Target, a Cof-type HAD-IIB family hydrolase from Eubacteriales: MMERDIKACFFDIDGTLIDHEGGSVMPQSTKESLCALREKGVKLFVATGRPPTMVDFIEQYFQFDGFVSLNGQLVVLRDGTVLHRMAHNPEDIRRLVEIVKKEKFPCLIIEEHESFYVLDGEAVTQHHRRAGVALPRQYDIGRLEEHPVLQFLVYGLENLPYIACLPHVEPTSAGGHIQDIIPKGGGKEVGIAAAAAHYGIRREEIMVFGDGDNDQRMLRWAGVGVAMGNGSEKARAAADYISIPTGQGGIYHALKHFGVL

Starting design, an 84-residue minibinder: SDDFKRELKRLLREMEDYMDDEDYVYDNPGDMDSETRERLKDELDDEFDRILDKFEDLKDEIDPDDEEEYREVKFMLDWFRRRR

Predicted structure:
């Protein structure tokens, strides 16, 4: 018997809640599973690398209790309460802006409520068009004193070495050509822990679902880590359980396996 | 140096090619038979190790006085190693 006392579930979006091979929608079995979990009193959170401005669409499928966004750098409840923020060192951001001006690569800075380009480019434009959100405006360094930067994006793996001189940053890659850069010591598992602490929920009572390289730490850390069948080798190696693919009902399958549903 | 920058750029392209091949092998479970998939997985492991070796060679060739180049290579080595 695989029964667990699960009080909270955390889900990545892309490749976990959303099946990009099946029309970029949430599978019906997933939506039904979320509803069933809600009826049992389980807290339901998104845990994503996406900024808050790129997650609103998920609400059309299901109304989560809260969001762990920006790879853990921001945790916000449904009612707008902020449980956790972890910002970049301001000096690293000042140096980043100088590096981008000198080396001329596309880069995005992400604050809690707004994203800004440091240097624009086709990659930045395409990223925002694919996400269906407004194009950002240019970053004004004068904002830094009052508006902490939670994450920045480097477009192009070839540009990643330029930030090696920044002592307090850590890349967290989900694969592909866009690199999410967070402060050292951050991560989805850090944000998840903050959310769980708010409810008095222990790590052993947490089940997480992911598919990407940036999910490895949360998959190892949680009481039950589930990798989707379409997940990366790293995600699958890190998880306690490898389910079937997202589009085939992987979330439901794992929930049944552990007796949560 | 210009030689360092050119070699680093070449290695970064090899890393991108590796990541594309990795995605193909692991993201397309129905596109190939199991024997072919296992062979390709072995080839990926060899490519990963080969790319690591090239980064180590580049690190060993860096002028000891160029701390910036060393930092860049070490940063990318650490990043790539985390993929395993």
């Amino acid at each position: 018997m695989m029964e667990r006392d699960i009080k909270a579930c955390f889900f990545d979006i892309d490749g976990t809640l959303i099946d990009h091979e099946g029309g970029s929608v949430m599978p019906q079995s997933t939506k039904e599973s979320l509803c069933a979990l809600r009826e049992k009193g389980v807290k339901l959170f998104v845990a994503t690398g996406r900024p808050p401005t790129m997650v609103d669409f998920i609400e059309q499928y299901f109304q989560f209790d809260g969001f762990v966004s920006l790879n853990g750098q921001l945790v916000v409840l449904r009612d707008g309460t902020v449980l956790h923020r972890m910002a970049h060192n301001p000096e690293d951001i000042r140096r980043l802006v100088e590096i981008v001006k000198k080396e001329k690569f596309p880069c995005l800075i992400i604050e809690e409520h707004e994203s800004f380009y440091v240097l624009d480019g086709e990659a930045v434009t395409q990223h925002h068009r694919r996400a269906g959100v407004a194009l950002p405006r240019q970053y004004d360094i004068g904002r830094l004193e009052e508006h902490p930067v939670l994450q920045f994006l480097v477009y192009g793996l070839e540009n990643l070495p330029y930030i090696a001189c920044l002592p307090h940053v850590e890349p967290t890659s989900a694969g592909g050509h866009i690199q999410d850069i967070i402060p050292k010591g951050g991560g989805k598992e850090v944000g998840i822990a903050a959310a769980a602490a708010h409810y008095g929920i222990r790590r052993e009572e947490i089940m997480v679902f992911g598919d990407g390289d940036n999910d490895q730490r949360m998959l190892r850390w949680a009481g039950v880590g589930v990798a989707m069948g379409n997940g990366s080798e790293k995600a699958r190696a890190a998880a306690d359980y490898i389910s079937i693919p997202t589009g085939q009902g992987g979330i439901y399958h794992a929930l049944k396996h552990f007796g949560v549903l | 140096s210009d030689d360092f920058k050119r070699e680093l750029k070449r290695l970064l392209r090899e890393m991108e090619d590796y990541m594309d091949d990795e995605d193909y092998v692991y993201d397309n479970p129905g596109d190939m038979d199991s024997e072919t998939r296992e062979r390709l997985k072995d080839e990926l492991d060899d490519e990963f190790d080969r790319i690591l070796d090239k980064f180590e060679d580049l690190k060993d060739e860096i002028d000891p006085d160029d701390e910036e180049e060393y930092r860049e290579v070490k940063f990318m080595l650490d990043w790539f190693r985390r993929r395993r």

The site includes a largely nonpolar stretch of the target from L157 to C165, strand residues P171 and Q179, and the charged D213, E233 and K234. All structures and effects on binding here are computed, not measured in a laboratory. Each step mutates the parent, the best design so far. Mutations are always in the binder, and residues numbered above 84 are always the target's.

## Step 1

In binder helix 1, M19 touches target L157. In helix 3, W79 contacts L157, L160, P171 and Q179, and R82 hydrogen-bonds to the P171 backbone. What do M19V, W79E and R82Y do?

Prediction: They are strongly deleterious, and no reliable complex emerges. Placing glutamate against nonpolar residues is a plausible cause, though it is not tested alone.

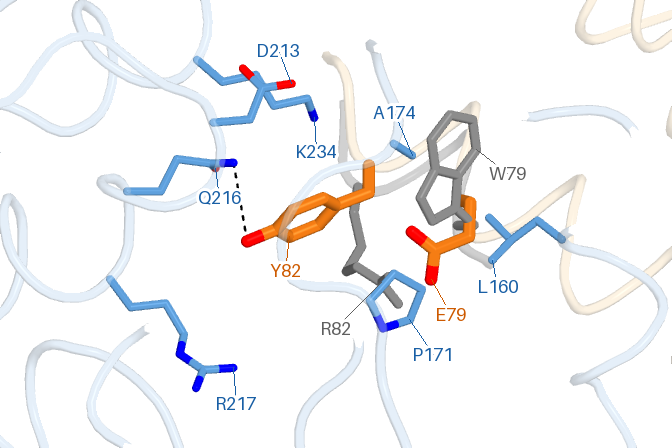
W79E and R82Y near target L160, P171 and D213, with old side chains gray, new ones orange and target residues blue. Dashes in these pictures mark polar contacts in a single prediction; a bond that most other predictions lack is treated as absent in the text.

## Step 2

On helix 3, R71 lies against target A164 and C165, and E72 against P161. How do R71M and E72M fare?

Prediction: The pair is beneficial and enters the parent. Both methionines keep those contacts, and M72 adds Y162. Flexible, uncharged chains probably suit this nonpolar surface better.

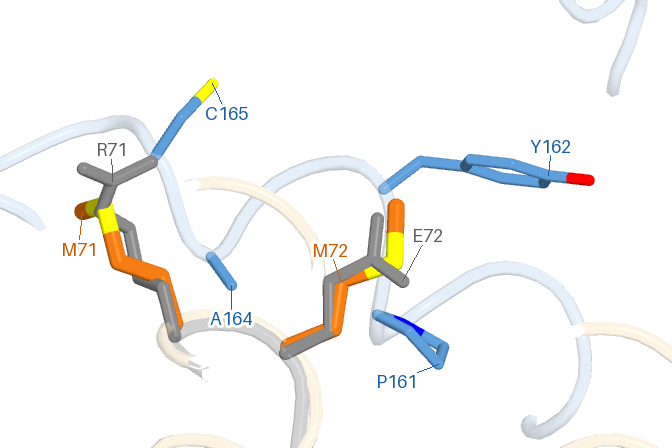
R71M and E72M with target P161, Y162, A164 and C165.

## Step 3

M15 in helix 1 grazes target L157, while M76 in helix 3 rests on L160 and P161. What follows from M15Q and M76L?

Prediction: Binding is expected to be much weaker, with no dependable pose. Glutamine brings polarity near L157, and branched leucine may not fit where methionine does. Either could be responsible.

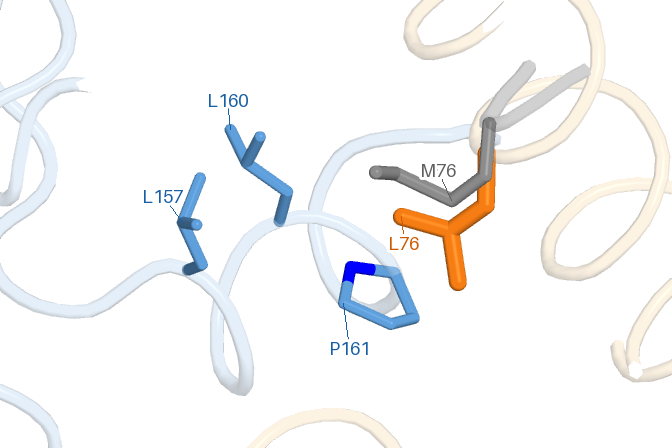
M76L with target L157, L160 and P161.

## Step 4

In helix 1, K5 has no lasting partner and Y26 touches target E233. W79 contacts the L157/L160/P171 patch and hydrogen-bonds to Q179. What about K5R, Y26D and W79F?

Prediction: This set is helpful and is kept. R5 forms a salt bridge with E103, and F79 contacts L160, P171 and S173. The new charge pair or the smaller ring may outweigh the lost Q179 bond and D26's proximity to the similarly charged E233.

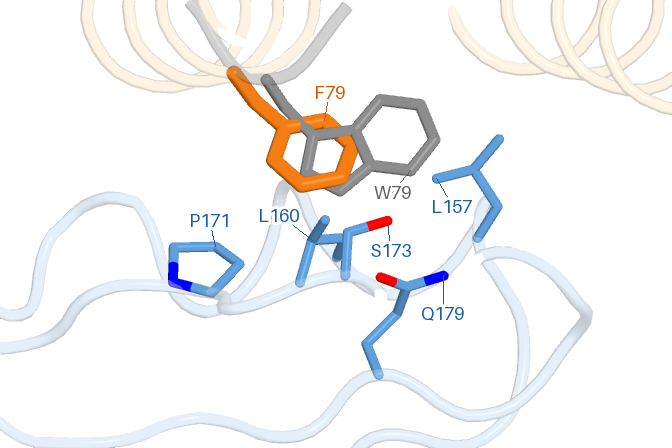
W79F among target L157, L160, P171, S173 and Q179.

## Step 5

P29 in helix 1 makes no persistent contact, and K41 in helix 2 forms a salt bridge with target E233. How do P29A and K41Y affect binding?

Prediction: The design is modelled to bind more tightly and becomes the parent. Y41 leans on E233 and hydrogen-bonds to R236. A29 still has no partner, but replacing proline may steady the helix.

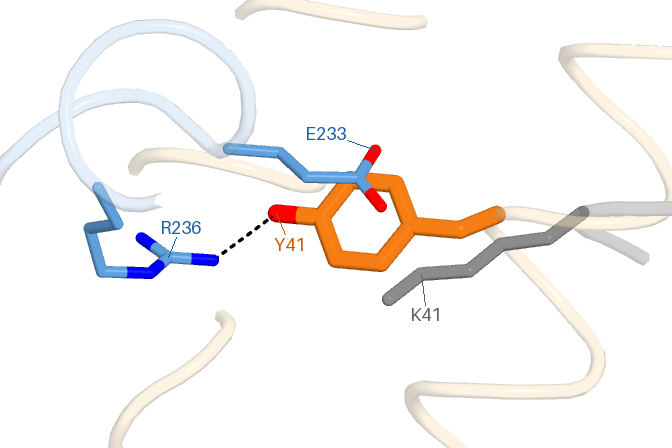
K41Y with target E233 and R236.

## Step 6

Along helix 3, M71 covers target A164 and C165, M76 meets L160 and P161, and R83 hydrogen-bonds to the A174 backbone. What comes of M71L, M76F and R83L?

Prediction: The combination is very harmful. L71 only brushes A164, L83 loses the hydrogen bond, and the binder's R5 separates from E103. F76 retains its neighbours, but its rigid ring may shift the helix.

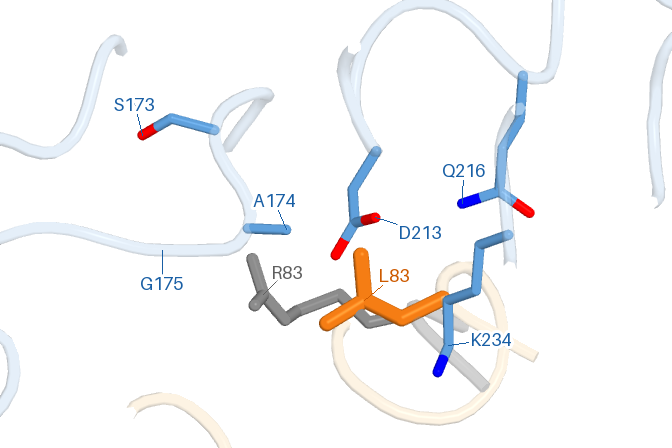
R83L near target A174, D213 and K234.

## Step 7

In helix 1, L8 touches target P161 and M19 touches L157. E16 hydrogen-bonds to H177 near the acidic E158. What happens with L8I, E16R and M19L?

Prediction: The effect is neutral, so the parent stays. I8 keeps P161, and R16 pairs with E158 and bonds to the G176 backbone. Losing the H177 bond and loosening the L157 contact at position 19 may offset those gains.

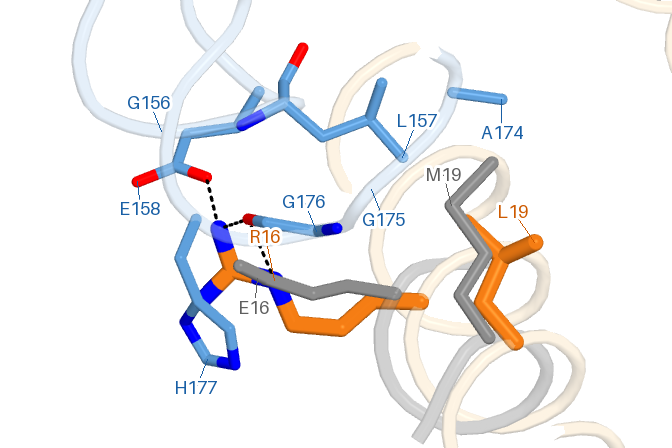
E16R and M19L near target L157, E158, G176 and H177.

## Step 8

D26 contacts target S232 and hydrogen-bonds to the E233 backbone. In helix 3, F79 sits on L160 and P171, and F80 on L157. How do D26M, F79W and F80Y compare?

Prediction: Weaker binding is expected. W79 regains its Q179 bond, but M26 scarcely reaches E233 and Y80 leaves L157. Those losses may matter more than the larger ring's extra contacts.

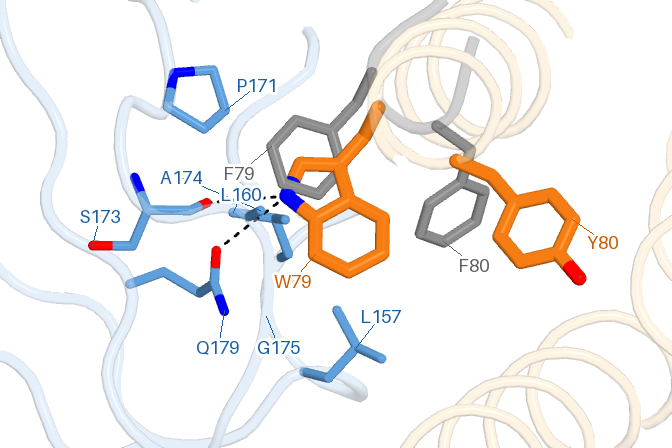
F79W and F80Y near target L157, L160, P171 and Q179.

## Step 9

E16 bonds to target H177, E22 in helix 1 pairs with K234, and F75 in helix 3 spans L160, I163, A164 and P171. What do E16I, E22A and F75L bring?

Prediction: They are markedly deleterious. I16 trades H177 for L157, A22 loses the salt bridge, and L75 no longer reaches I163. Both lost polar bonds and a less well filled nonpolar patch could contribute.

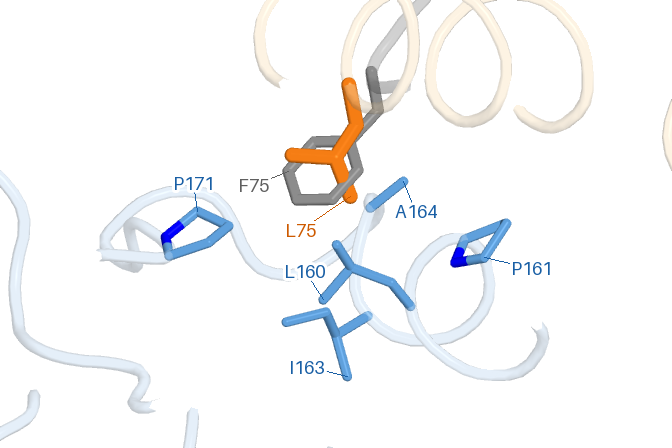
F75L with target L160, I163, A164 and P171.

## Step 10

In helix 1, L12 contacts target L157, E158 and P161, while G30 has no partner. The terminal R84 grazes K234. What results from L12A, G30R and R84K?

Prediction: These mutations are beneficial and carry forward. R30 forms a salt bridge with target E21 and lies against N230 and P245, while K84 changes little. A12 keeps only E158, but the binder's K9 and R13 now reach it too, and K9 bonds to Y162. Alanine may let the helix settle closer.

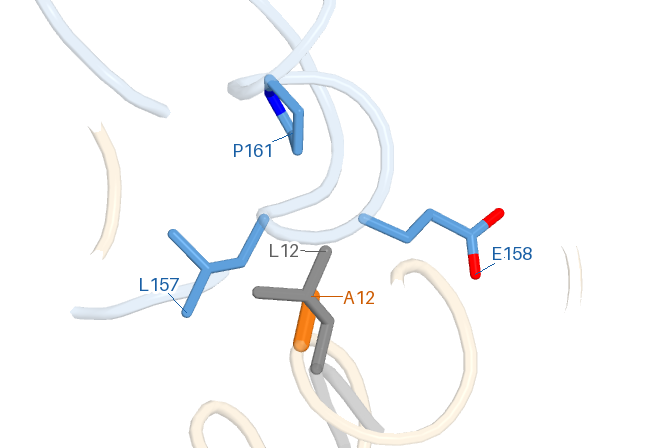
L12A with target L157, E158 and P161.

## Step 11

R37 and R39 in helix 2 have no regular target contacts, and R83 now pairs with D213. What is the effect of R37E, R39E and R83I?

Prediction: They are harmless but bring no gain, and are not kept. E37 pairs with R236, E39 stays free, and I83 exchanges the D213 bridge for contact with A174 and a backbone bond to K234. The binder's D20 loses H177, so gains and losses may cancel.

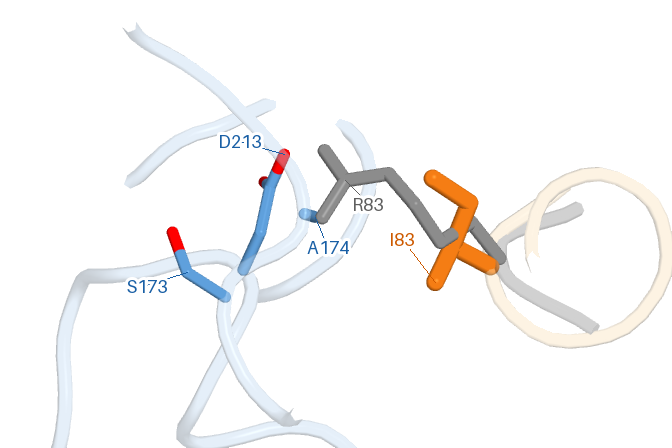
R83I near target S173, A174 and D213.

## Step 12

A12 touches target E158, Y41 touches E233, and F80 touches L157. How does the binder respond to A12P, Y41H and F80Y?

Prediction: It is modelled to bind far more weakly. P12 and Y80 both contact L157, but H41 loses E233, and the binder's M15 and D20 lose L157 and H177 respectively. Proline, which cannot donate a backbone hydrogen bond, may distort helix 1.

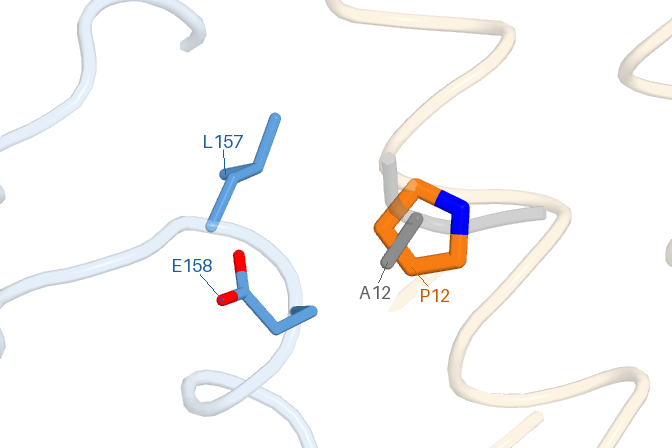
A12P with target L157 and E158.

## Step 13

A12 sits by target E158, M76 meets L157, L160 and P161, and F79 meets L160 and P171. What about A12D, M76W and F79Y?

Prediction: The set is severely harmful, leaving no credible docked structure. Aspartate may repel E158, tryptophan may crowd position 76, and tyrosine puts a hydroxyl by a nonpolar patch.

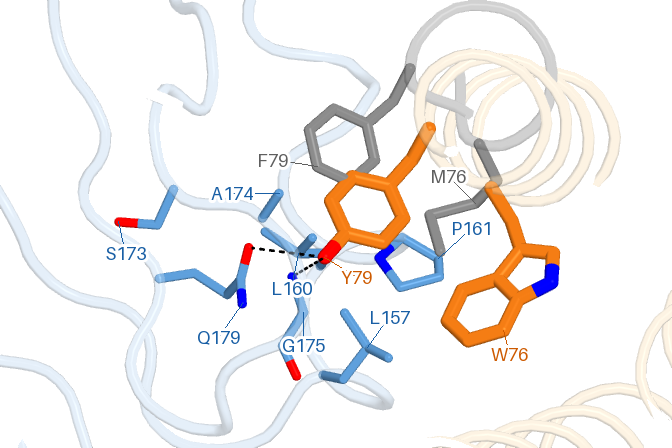
M76W and F79Y near target L157, L160, P161 and Q179.

## Step 14

D20 in helix 1 hydrogen-bonds to target H177, D26 to the E233 backbone, and M72 lies on P161 and Y162. What do D20Q, D26Y and M72F do?

Prediction: They are deleterious. F72 keeps its partners and Y26 bonds to E233, but Q20 loses H177, and the binder's M76 and F80 slip off L157. As in step 8, a larger residue at 26 may displace Y41, which again loses E233.

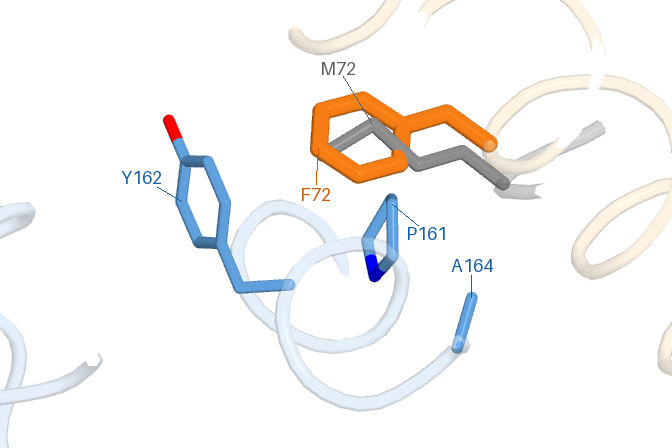
M72F with target P161, Y162 and A164.

## Step 15

Neither Y18 in helix 1 nor R37 in helix 2 holds a target contact. What follows from Y18D and R37E?

Prediction: Binding is expected to weaken. E37 again pairs with R236 as D20 loses H177. Since R37E appears in the neutral step 11, suspicion falls on Y18D, but D18 has no target partner and the contacts do not explain the difference.

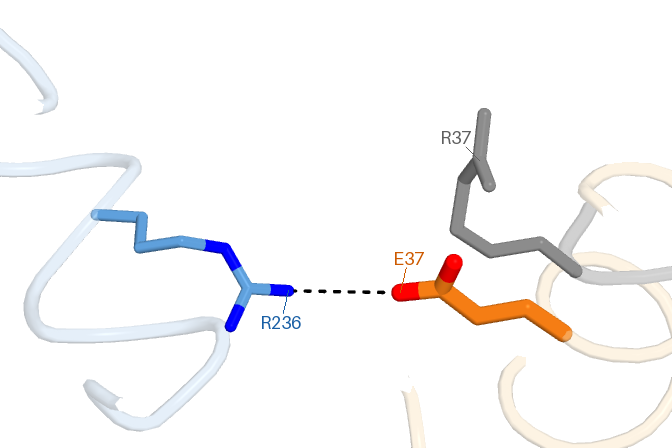
R37E with target R236.

## What this target wants

The best design comes from step 10 and is predicted to bind much more tightly than the start, with a confidently modelled interface: SDDFRRELKRLAREMEDYMDDEDYVDDNARDMDSETRERLYDELDDEFDRILDKFEDLKDEIDPDDEEEYMMVKFMLDFFRRRK

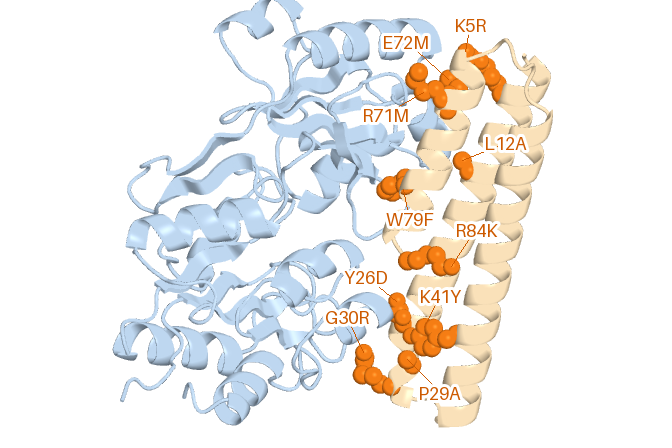
The final complex, with the target pale blue, the binder pale orange and side chains that differ from the start as orange spheres.

Because mutations arrive in groups, single-position preferences are inferences. The predictions favor a nonpolar face over target L157 to C165 and P171: methionine at binder positions 71, 72 and 76, and phenylalanine at 75, 79 and 80, supported by L8, M15 and M19. Position 12 does well with a small, helix-friendly alanine.

Around that core, they favor polar partners: the binder's R5 for target E103, K9 and R13 for E158, E16 and D20 for H177, E22 for K234, and R30 for target E21. A short aspartate at 26 and a tyrosine at 41 serve E233. R83 pairs with D213, although a design with isoleucine there fares similarly.

The predictions argue against replacing M76, since every design that does so fares far worse. They also disfavor proline or aspartate at 12, glutamate or tyrosine at 79, tyrosine at 80, and bulky residues at 26. A new salt bridge does not guarantee tighter predicted binding, particularly when it costs an existing bond.